Interviewer: How does an antibody grip a short helix and an exposed strand edge studded with lysines, whose side chains are greasy along their length and charged at the tip? That is the problem posed by this site on Cys-tRNA(Pro)/Cys-tRNA(Cys) deacylase from Acetobacteraceae.

The target is: MSRHTAATHFLESQGINFTTISYDYTPQKGHVGEQAAQAIGADARCVFKTLVVKLDGDKSAFAVIPVEKRVNFKILASVLGAKKAKMMQADEAHNRTGYLSGGTTPFGSRQAMAVVIDQSAFNHDKIWINAGAQGFLACLNPHDIQKITQALSAKIAA

The starting antibody Fv is: VH: EVQLVESGAEVKKPGASVKVSCKASGYISESDTLHWVRQAPGQRLEWMGWIIPDVPLQKYSQKFQDRVTITRDTSASTAYMELSSLRSEDTAIYYCAREPYGRSSEEEYYRSMNLDYWGQGTLVTVSS VL: QSALTQPASVSGSPGQSITISCTGTSSDVGDLEFVSWFQQHPGKAPKLMLYDVSKRPSGVSSRFSGSKSGNTASLTISGLQAEDEADYYCSSYAEEVGGVFGGGTKLTVL

Predicted starting complex, target first:
Amino acid sequence: MSRHTAATHFLESQGINFTTISYDYTPQKGHVGEQAAQAIGADARCVFKTLVVKLDGDKSAFAVIPVEKRVNFKILASVLGAKKAKMMQADEAHNRTGYLSGGTTPFGSRQAMAVVIDQSAFNHDKIWINAGAQGFLACLNPHDIQKITQALSAKIAA
Amino acid sequence: EVQLVESGAEVKKPGASVKVSCKASGYISESDTLHWVRQAPGQRLEWMGWIIPDVPLQKYSQKFQDRVTITRDTSASTAYMELSSLRSEDTAIYYCAREPYGRSSEEEYYRSMNLDYWGQGTLVTVSS
Amino acid sequence: QSALTQPASVSGSPGQSITISCTGTSSDVGDLEFVSWFQQHPGKAPKLMLYDVSKRPSGVSSRFSGSKSGNTASLTISGLQAEDEADYYCSSYAEEVGGVFGGGTKLTVL
């Protein structure tokens, strides 16, 4: 039986081809995204994390970048036409998205948000991204991600 | 150590275009922003737009967006500002200036007019 | 019309302190959270004197200081010297309009 989350529900409702995998989530070790890549035996460059970013004017966005990279907040803000960008605190991110840290995904979020995906995603036929729960990933075509989220693409990972 | 060197002065007729270059040398971060600012004789400084060359990504002042194009040649470490359909009121000194990437922290950024290095300015004169 | 308002001129005597104000007129620009100040001598490019309200670039004298209260930023020059005679511009970045400069203030040293 497939595991169900708000994210998998959203992907199914959009008619998206995807597969899923579960792994043993151990947050006390740190480097949670790289941990995911090791646990599923995937190249870390193909595994992406979703971060929630606060912008000016009480706006927010999802930044989707490789698990081993960090957000270039200057480029992210600039692409979104904002003058400020910063990492959203975990409790606020949960309140806005409905997802816990380590389970954040742009799919099926409680509040609709702009999405920016790092352009390296398009170097791959498929990427791994969180599927709306800790230790739960989806594998899908990044062009499908862009279509269903209307994501912007830019070099936002450093 | 950082230097911004602009192209030489130009004399143009109304209706023509001008393309000013700005060559950067010294330590430049891949995410530095180059701004274009002009100043007509006896007037205030006026922001025209910026480019992040390595992306590239641009933003233009609404006043100039129909006539200005900002580009780059990354192999030459050079940015360009082209202003078309010139009028006599476009007579001004045109500056390029750098906004450094400069981290406030690893988890935040804000854009500001922290223009720490300026080109020497390029005088563009528009007359018949 | 400029969203940043400066006095057209200020004057002072050598050794005195003077202050140049910069007032924002819209909510974008009015908070002045990241205001910069530029000094410009005749025929020269502007020089950054302060950024982020009160931070000095390397090589700028500690005689130049900055502050902000509400929608007004201030540049203060203490121990005024003849070479401080110049035009001074405040500047901020606004989400909708981009970079904004004040109208400039001519400082005269008497």

Designer: All the structures and binding effects here are computed predictions, with no laboratory measurement behind them. Numbering runs sequentially along each chain. Antibody residues are marked heavy or light, and unmarked ones belong to the target.

Interviewer: Take heavy E99D/Y109F with light D28N/F34M. Heavy Y109 rests against F73, K74 and A77, its backbone hydrogen-bonded to that of A85. Heavy E99 grazes K74, light D28 grazes K83, and light F34 grazes K84. What happens?

Designer: The model finds this variant far less likely to bind than the start. It gives no reliable pose, so the contacts cannot say which mutation is responsible.

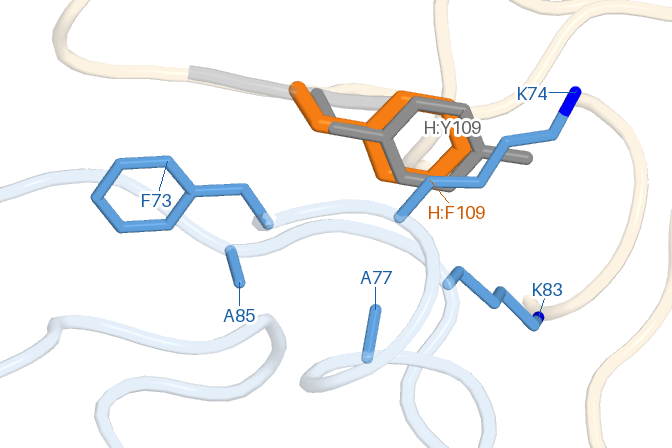
Heavy Y109F is shown with the old side chain gray, the new one orange, and target residues including F73, K74 and A85 blue. Only one of the repeated predictions is pictured each time, with dashes for its possible hydrogen bonds; the description keeps to bonds found in a majority of the models.

Interviewer: What about heavy L57F with light D28S? Heavy L57 sits against S78 and V79 on the helix, and light D28 skims K83.

Designer: Predicted binding becomes much less likely, with no dependable pose. Phenylalanine might crowd the helix, but its effect cannot be separated from the light-chain mutation.

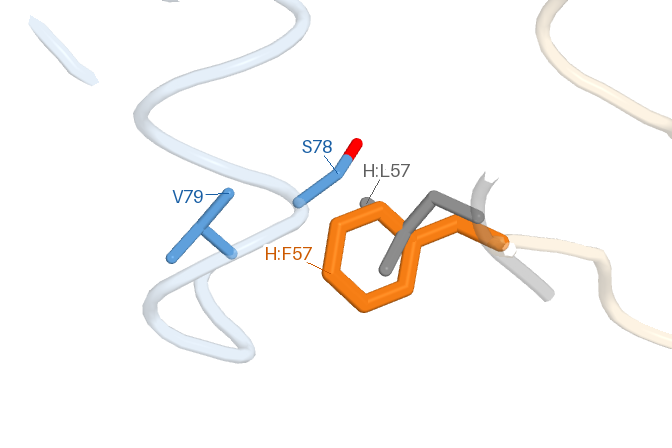
Heavy L57F appears beside target S78 and V79.

Interviewer: And heavy S31A alone? This CDR-H1 serine hydrogen-bonds to N72 and, through its backbone, to K74.

Designer: It is less likely to bind, by the model, so the start remains the current lead. Alanine keeps the backbone bond but has no hydroxyl to offer N72, which plausibly explains the loss.

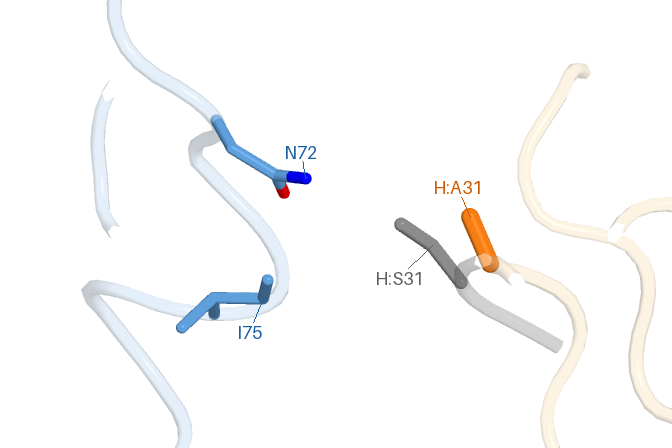
Heavy S31A is drawn with target N72 and I75.

Interviewer: Heavy Y110E replaces a CDR-H3 tyrosine lying against K84. How does that fare?

Designer: The model rates it far more likely to bind, and it becomes the current lead. Glutamate lies against both K83 and K84 and forms a salt bridge with K83. Elsewhere, heavy E30 gains a bridge to K155, while heavy R111 stops leaning on K83. An acid probably suits these adjacent lysines because it can touch their stems and also offset their charge.

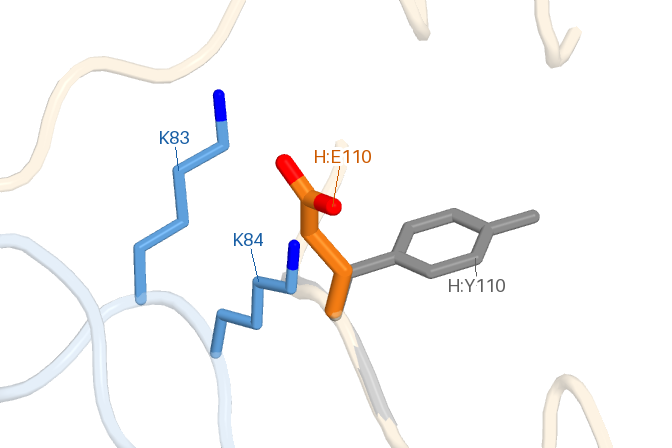
Heavy Y110E is shown with target K83 and K84.

Interviewer: What does heavy S31A do in this background, where serine still bonds to N72 and K74?

Designer: Binding is again less likely in the prediction. Only the backbone bond to K74 survives, which supports a useful role for the hydroxyl.

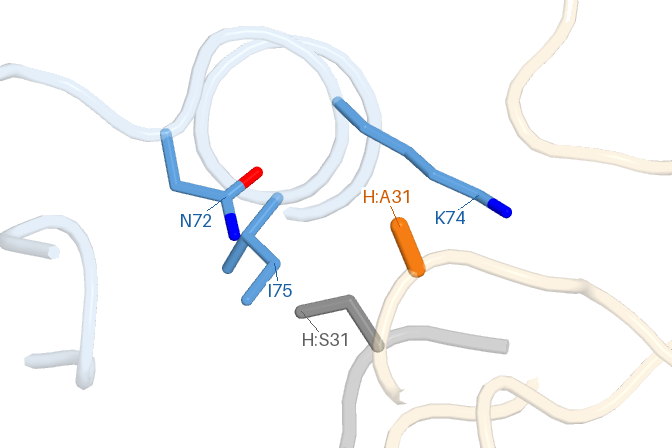
Heavy S31A appears near target N72, K74 and I75.

Interviewer: Consider heavy E107N/Y109F. The glutamate touches M87 and pairs with its backbone; the tyrosine contacts F73 and K74 and pairs with the backbone of A85.

Designer: This variant is less likely to bind than the current lead, the model says. Both new residues keep those contacts. Farther off, the heavy E30 bridge to K155 and the heavy S31 bond to N72 disappear, while heavy Y101 bonds to N72 and light E95 meets D56. The local contacts don't explain the decline.

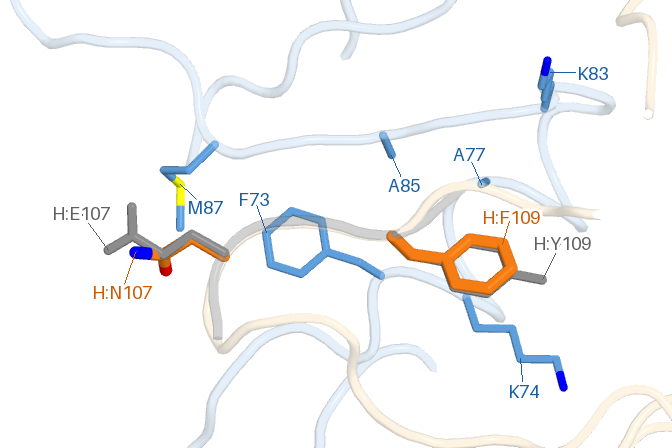
Heavy E107N/Y109F is drawn with target residues including F73, K74, A85 and M87.

Interviewer: How about heavy E99P/E106Q? In the current lead, heavy E99 holds K74 by a salt bridge and a backbone hydrogen bond, and heavy E106 bridges to R70.

Designer: The modelled chance of binding falls sharply, and no trustworthy pose emerges. Removing two acids that face basic residues is a likely cost, and proline could also distort the base of the loop.

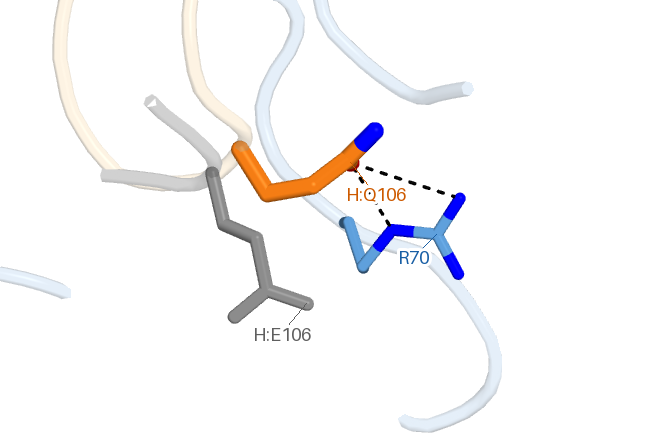
Heavy E106Q is shown beside target R70.

Interviewer: Now take heavy S31A/I52F/E107N/R111F. The serine bonds to N72 and K74, the isoleucine brushes S78, and the glutamate pairs with M87. The arginine bonds to S78 and the K83 backbone, close to the positive charge of K74.

Designer: By the model, it is more likely to bind, and all four mutations enter the current lead. Heavy F52 covers K74, I75 and S78. Heavy F111 rests on K74 and K83 and keeps its backbone bond, while heavy N107 still pairs with M87 and heavy A31 loses N72. Heavy T33 gains packing on K74, as heavy V55 releases I75 and heavy L57 releases S78.

I suspect the benefit comes from surrounding the K74 stem with rings and removing a repelling charge, though neither phenylalanine is tested alone. The alanine, unfavorable by itself, may just be a passenger.

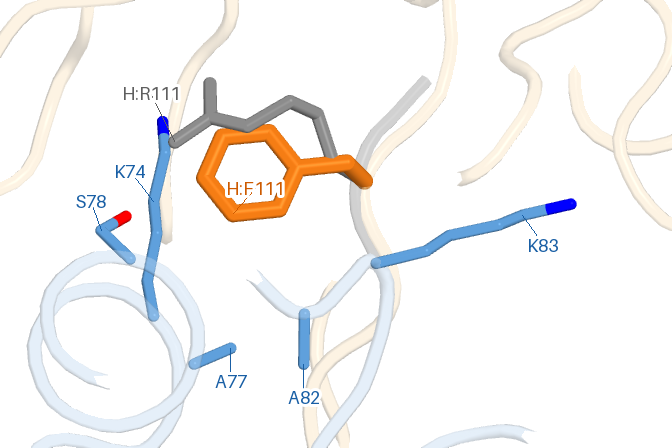
Heavy R111F appears among target K74, A77, S78, A82 and K83.

Interviewer: What of heavy D32W/E108Y/F111V with light E95A? Heavy D32 skims K74, heavy E108 bridges to K86, and heavy F111 contacts K74 and K83. Light E95 touches D56 and K83 and bridges to K59.

Designer: That combination is far less likely to bind, according to the model, which cannot place it with confidence. Losing acids and shrinking the ring could both hurt, as could the bulky tryptophan.

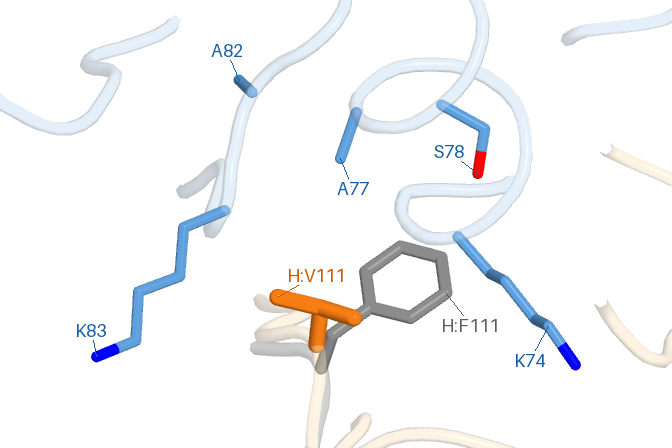
Heavy F111V is drawn with target residues including K74, S78 and K83.

Interviewer: And heavy A31H, where alanine makes only a backbone bond to K74?

Designer: The prediction makes binding less likely. Histidine keeps that bond and both touches and hydrogen-bonds to N72, but heavy E108 loses its bridge to K86. Reaching N72 is evidently not enough; the larger side chain may disturb the fit elsewhere.

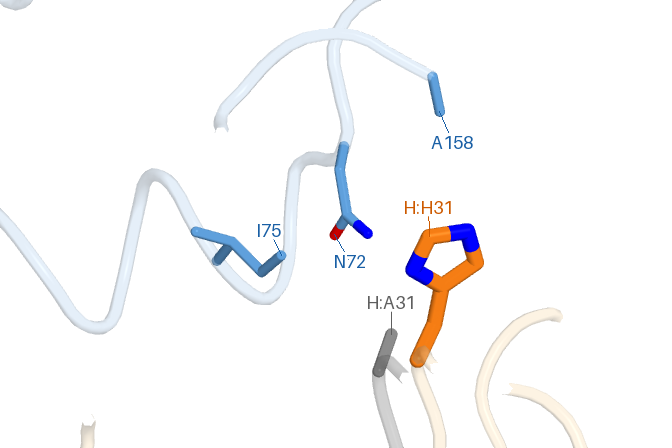
Heavy A31H is shown with target N72, I75 and A158.

Interviewer: Suppose we take heavy F52L/Y101F/Y109D with light A94Y. Heavy F52 covers K74, I75 and S78; heavy Y101 touches K74 and bonds to the F73 backbone; heavy Y109 contacts F73, K74 and A85. Light A94 just reaches K83.

Designer: It is much less likely to bind in the model, and the pose moves. Heavy L52 loses S78, heavy F101 shifts onto R70, V71, N72 and A158, heavy D109 merely grazes R70, and light Y94 finds no stable partner. Despite some new contacts elsewhere, two backbone bonds to K74 go too. The two original tyrosines may help keep CDR-H3 in register.

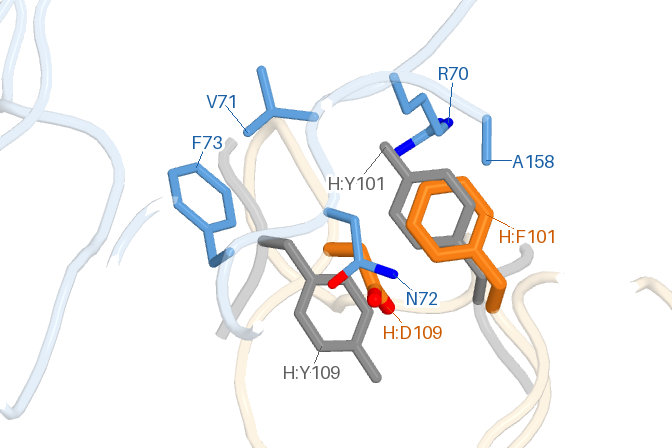
Heavy Y101F/Y109D appears with target R70, V71, N72, F73 and A158, with the old binder superimposed on the new pose.

Interviewer: What does heavy E106Y/F111Y do? The glutamate bridges to R70, and the phenylalanine lies on K74 and K83.

Designer: The computed likelihood of binding drops steeply. Heavy Y111 keeps the old contacts and adds a hydrogen bond to S78, whereas heavy Y106 only brushes R70, V71 and F73. The missing salt bridge is the likelier cause, although the mutations come together.

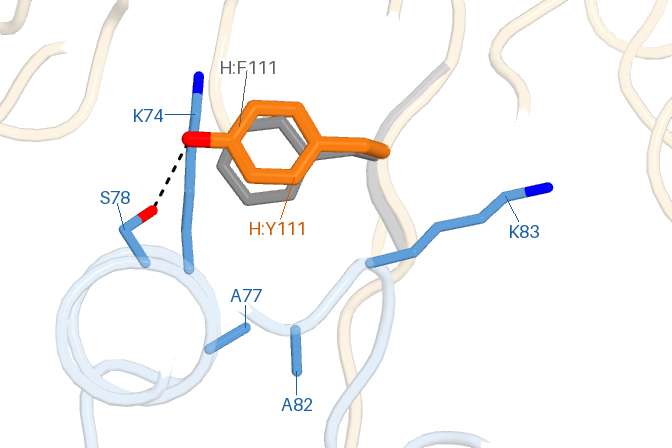
Heavy F111Y is shown near target K74, S78 and K83.

Interviewer: And heavy D32N/F52Y/E99Y/Y109H? Heavy D32 grazes K74, heavy E99 makes a backbone bond to it, heavy F52 covers the helix, and heavy Y109 contacts F73, K74 and A85.

Designer: Far less likely to bind, by the model, and without a credible pose. All four positions border K74, so its surroundings may be disrupted, but no single mutation can be blamed.

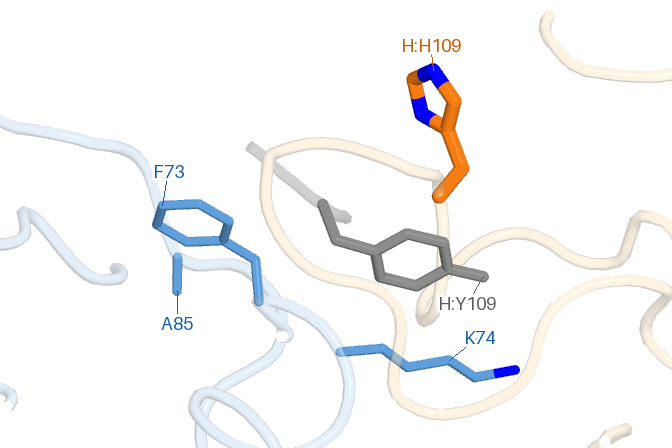
Heavy Y109H is drawn with target F73, K74 and A85, with the variant overlaid on the earlier design's pose.

Interviewer: How does heavy T33G/E106D fare? The threonine touches and hydrogen-bonds to K74, and the glutamate pairs with R70.

Designer: The model judges binding much less likely. Glycine makes no lasting contact, and aspartate only skims F73. Packing along the helix also rearranges, with heavy F52 leaving S78. Aspartate keeps the charge but seems too short to reach R70, and the missing threonine may matter as much.

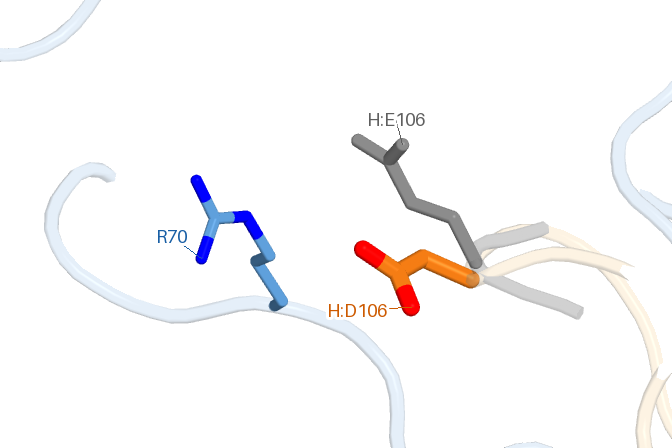
Heavy E106D appears beside target R70.

Interviewer: What about light E95A/V97S, in CDR-L3? The glutamate bridges to K59 and touches K83, but also lies against the acidic D56. The valine has no consistent target contact.

Designer: This variant is more likely to bind, by the model, and becomes the current lead. Light A95 keeps the contact with K83, and light S97 makes no steady contact. Relieving repulsion from D56 probably outweighs the lost bridge, though an indirect contribution from serine is possible.

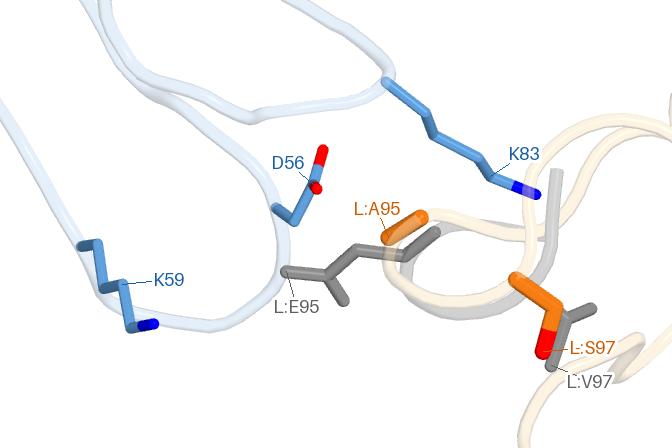
Light E95A/V97S is shown with target D56, K59 and K83.

Interviewer: Consider heavy Y101H/Y109L/F111L with light Y93D. All three heavy-chain rings touch K74, with further contacts among N72, F73, K83 and A85. Light Y93 rests on K83 and makes a backbone bond to it.

Designer: Binding is predicted to be far less likely, and the pose is unresolved. Replacing four large aromatic side chains plausibly strips away much of the packing around K74 and K83.

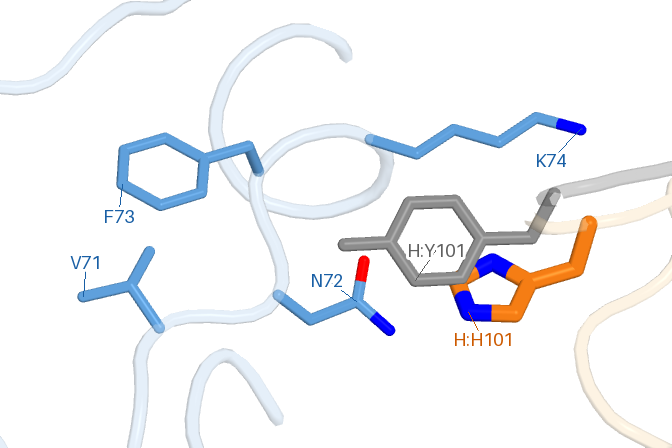
Heavy Y101H appears with target V71, N72, F73 and K74, with the variant placed on the earlier design's pose.

Interviewer: Which design is best overall?

Designer: The one carrying heavy S31A/I52F/E107N/Y110E/R111F and light E95A/V97S. The model is confident in its interface and finds it far more likely to bind than the start.

Its sequence is: VH: EVQLVESGAEVKKPGASVKVSCKASGYISEADTLHWVRQAPGQRLEWMGWIFPDVPLQKYSQKFQDRVTITRDTSASTAYMELSSLRSEDTAIYYCAREPYGRSSENEYEFSMNLDYWGQGTLVTVSS VL: QSALTQPASVSGSPGQSITISCTGTSSDVGDLEFVSWFQQHPGKAPKLMLYDVSKRPSGVSSRFSGSKSGNTASLTISGLQAEDEADYYCSSYAAESGGVFGGGTKLTVL

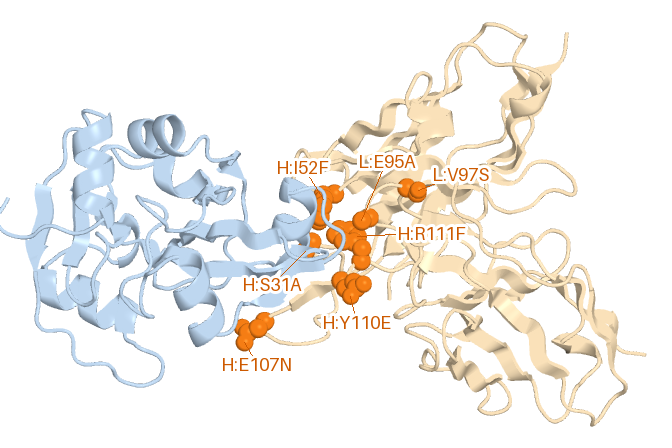
The whole final complex shows the target in pale blue and the binder in pale orange, with side chains that differ from the start as orange spheres.

Interviewer: So what does this target want from a binder?

Designer: The predictions favor a CDR-H3 that pairs its backbone with M87, A85 and K83, through heavy positions 107, 109 and 111. They favor glutamates facing the basic residues: heavy E110 at K83, the one gain traced to a single mutation, along with heavy E106 at R70, heavy E108 at K86 and heavy E30 at K155. Around K74 they favor aromatic rings at heavy 52, 101, 109 and 111, supported by hydrogen bonds from heavy T33 and E99. Light Y93 and a small, neutral residue at light 95 flank K83.

They argue against a positive charge beside K74, an acid beside D56, shortening or neutralizing heavy E106, and trading the rings for smaller side chains, although these lessons are inferred from combined mutations. At heavy 31, single mutations favor serine over alanine and alanine over histidine, so an extra hydrogen bond appears to help only when the side chain also fits.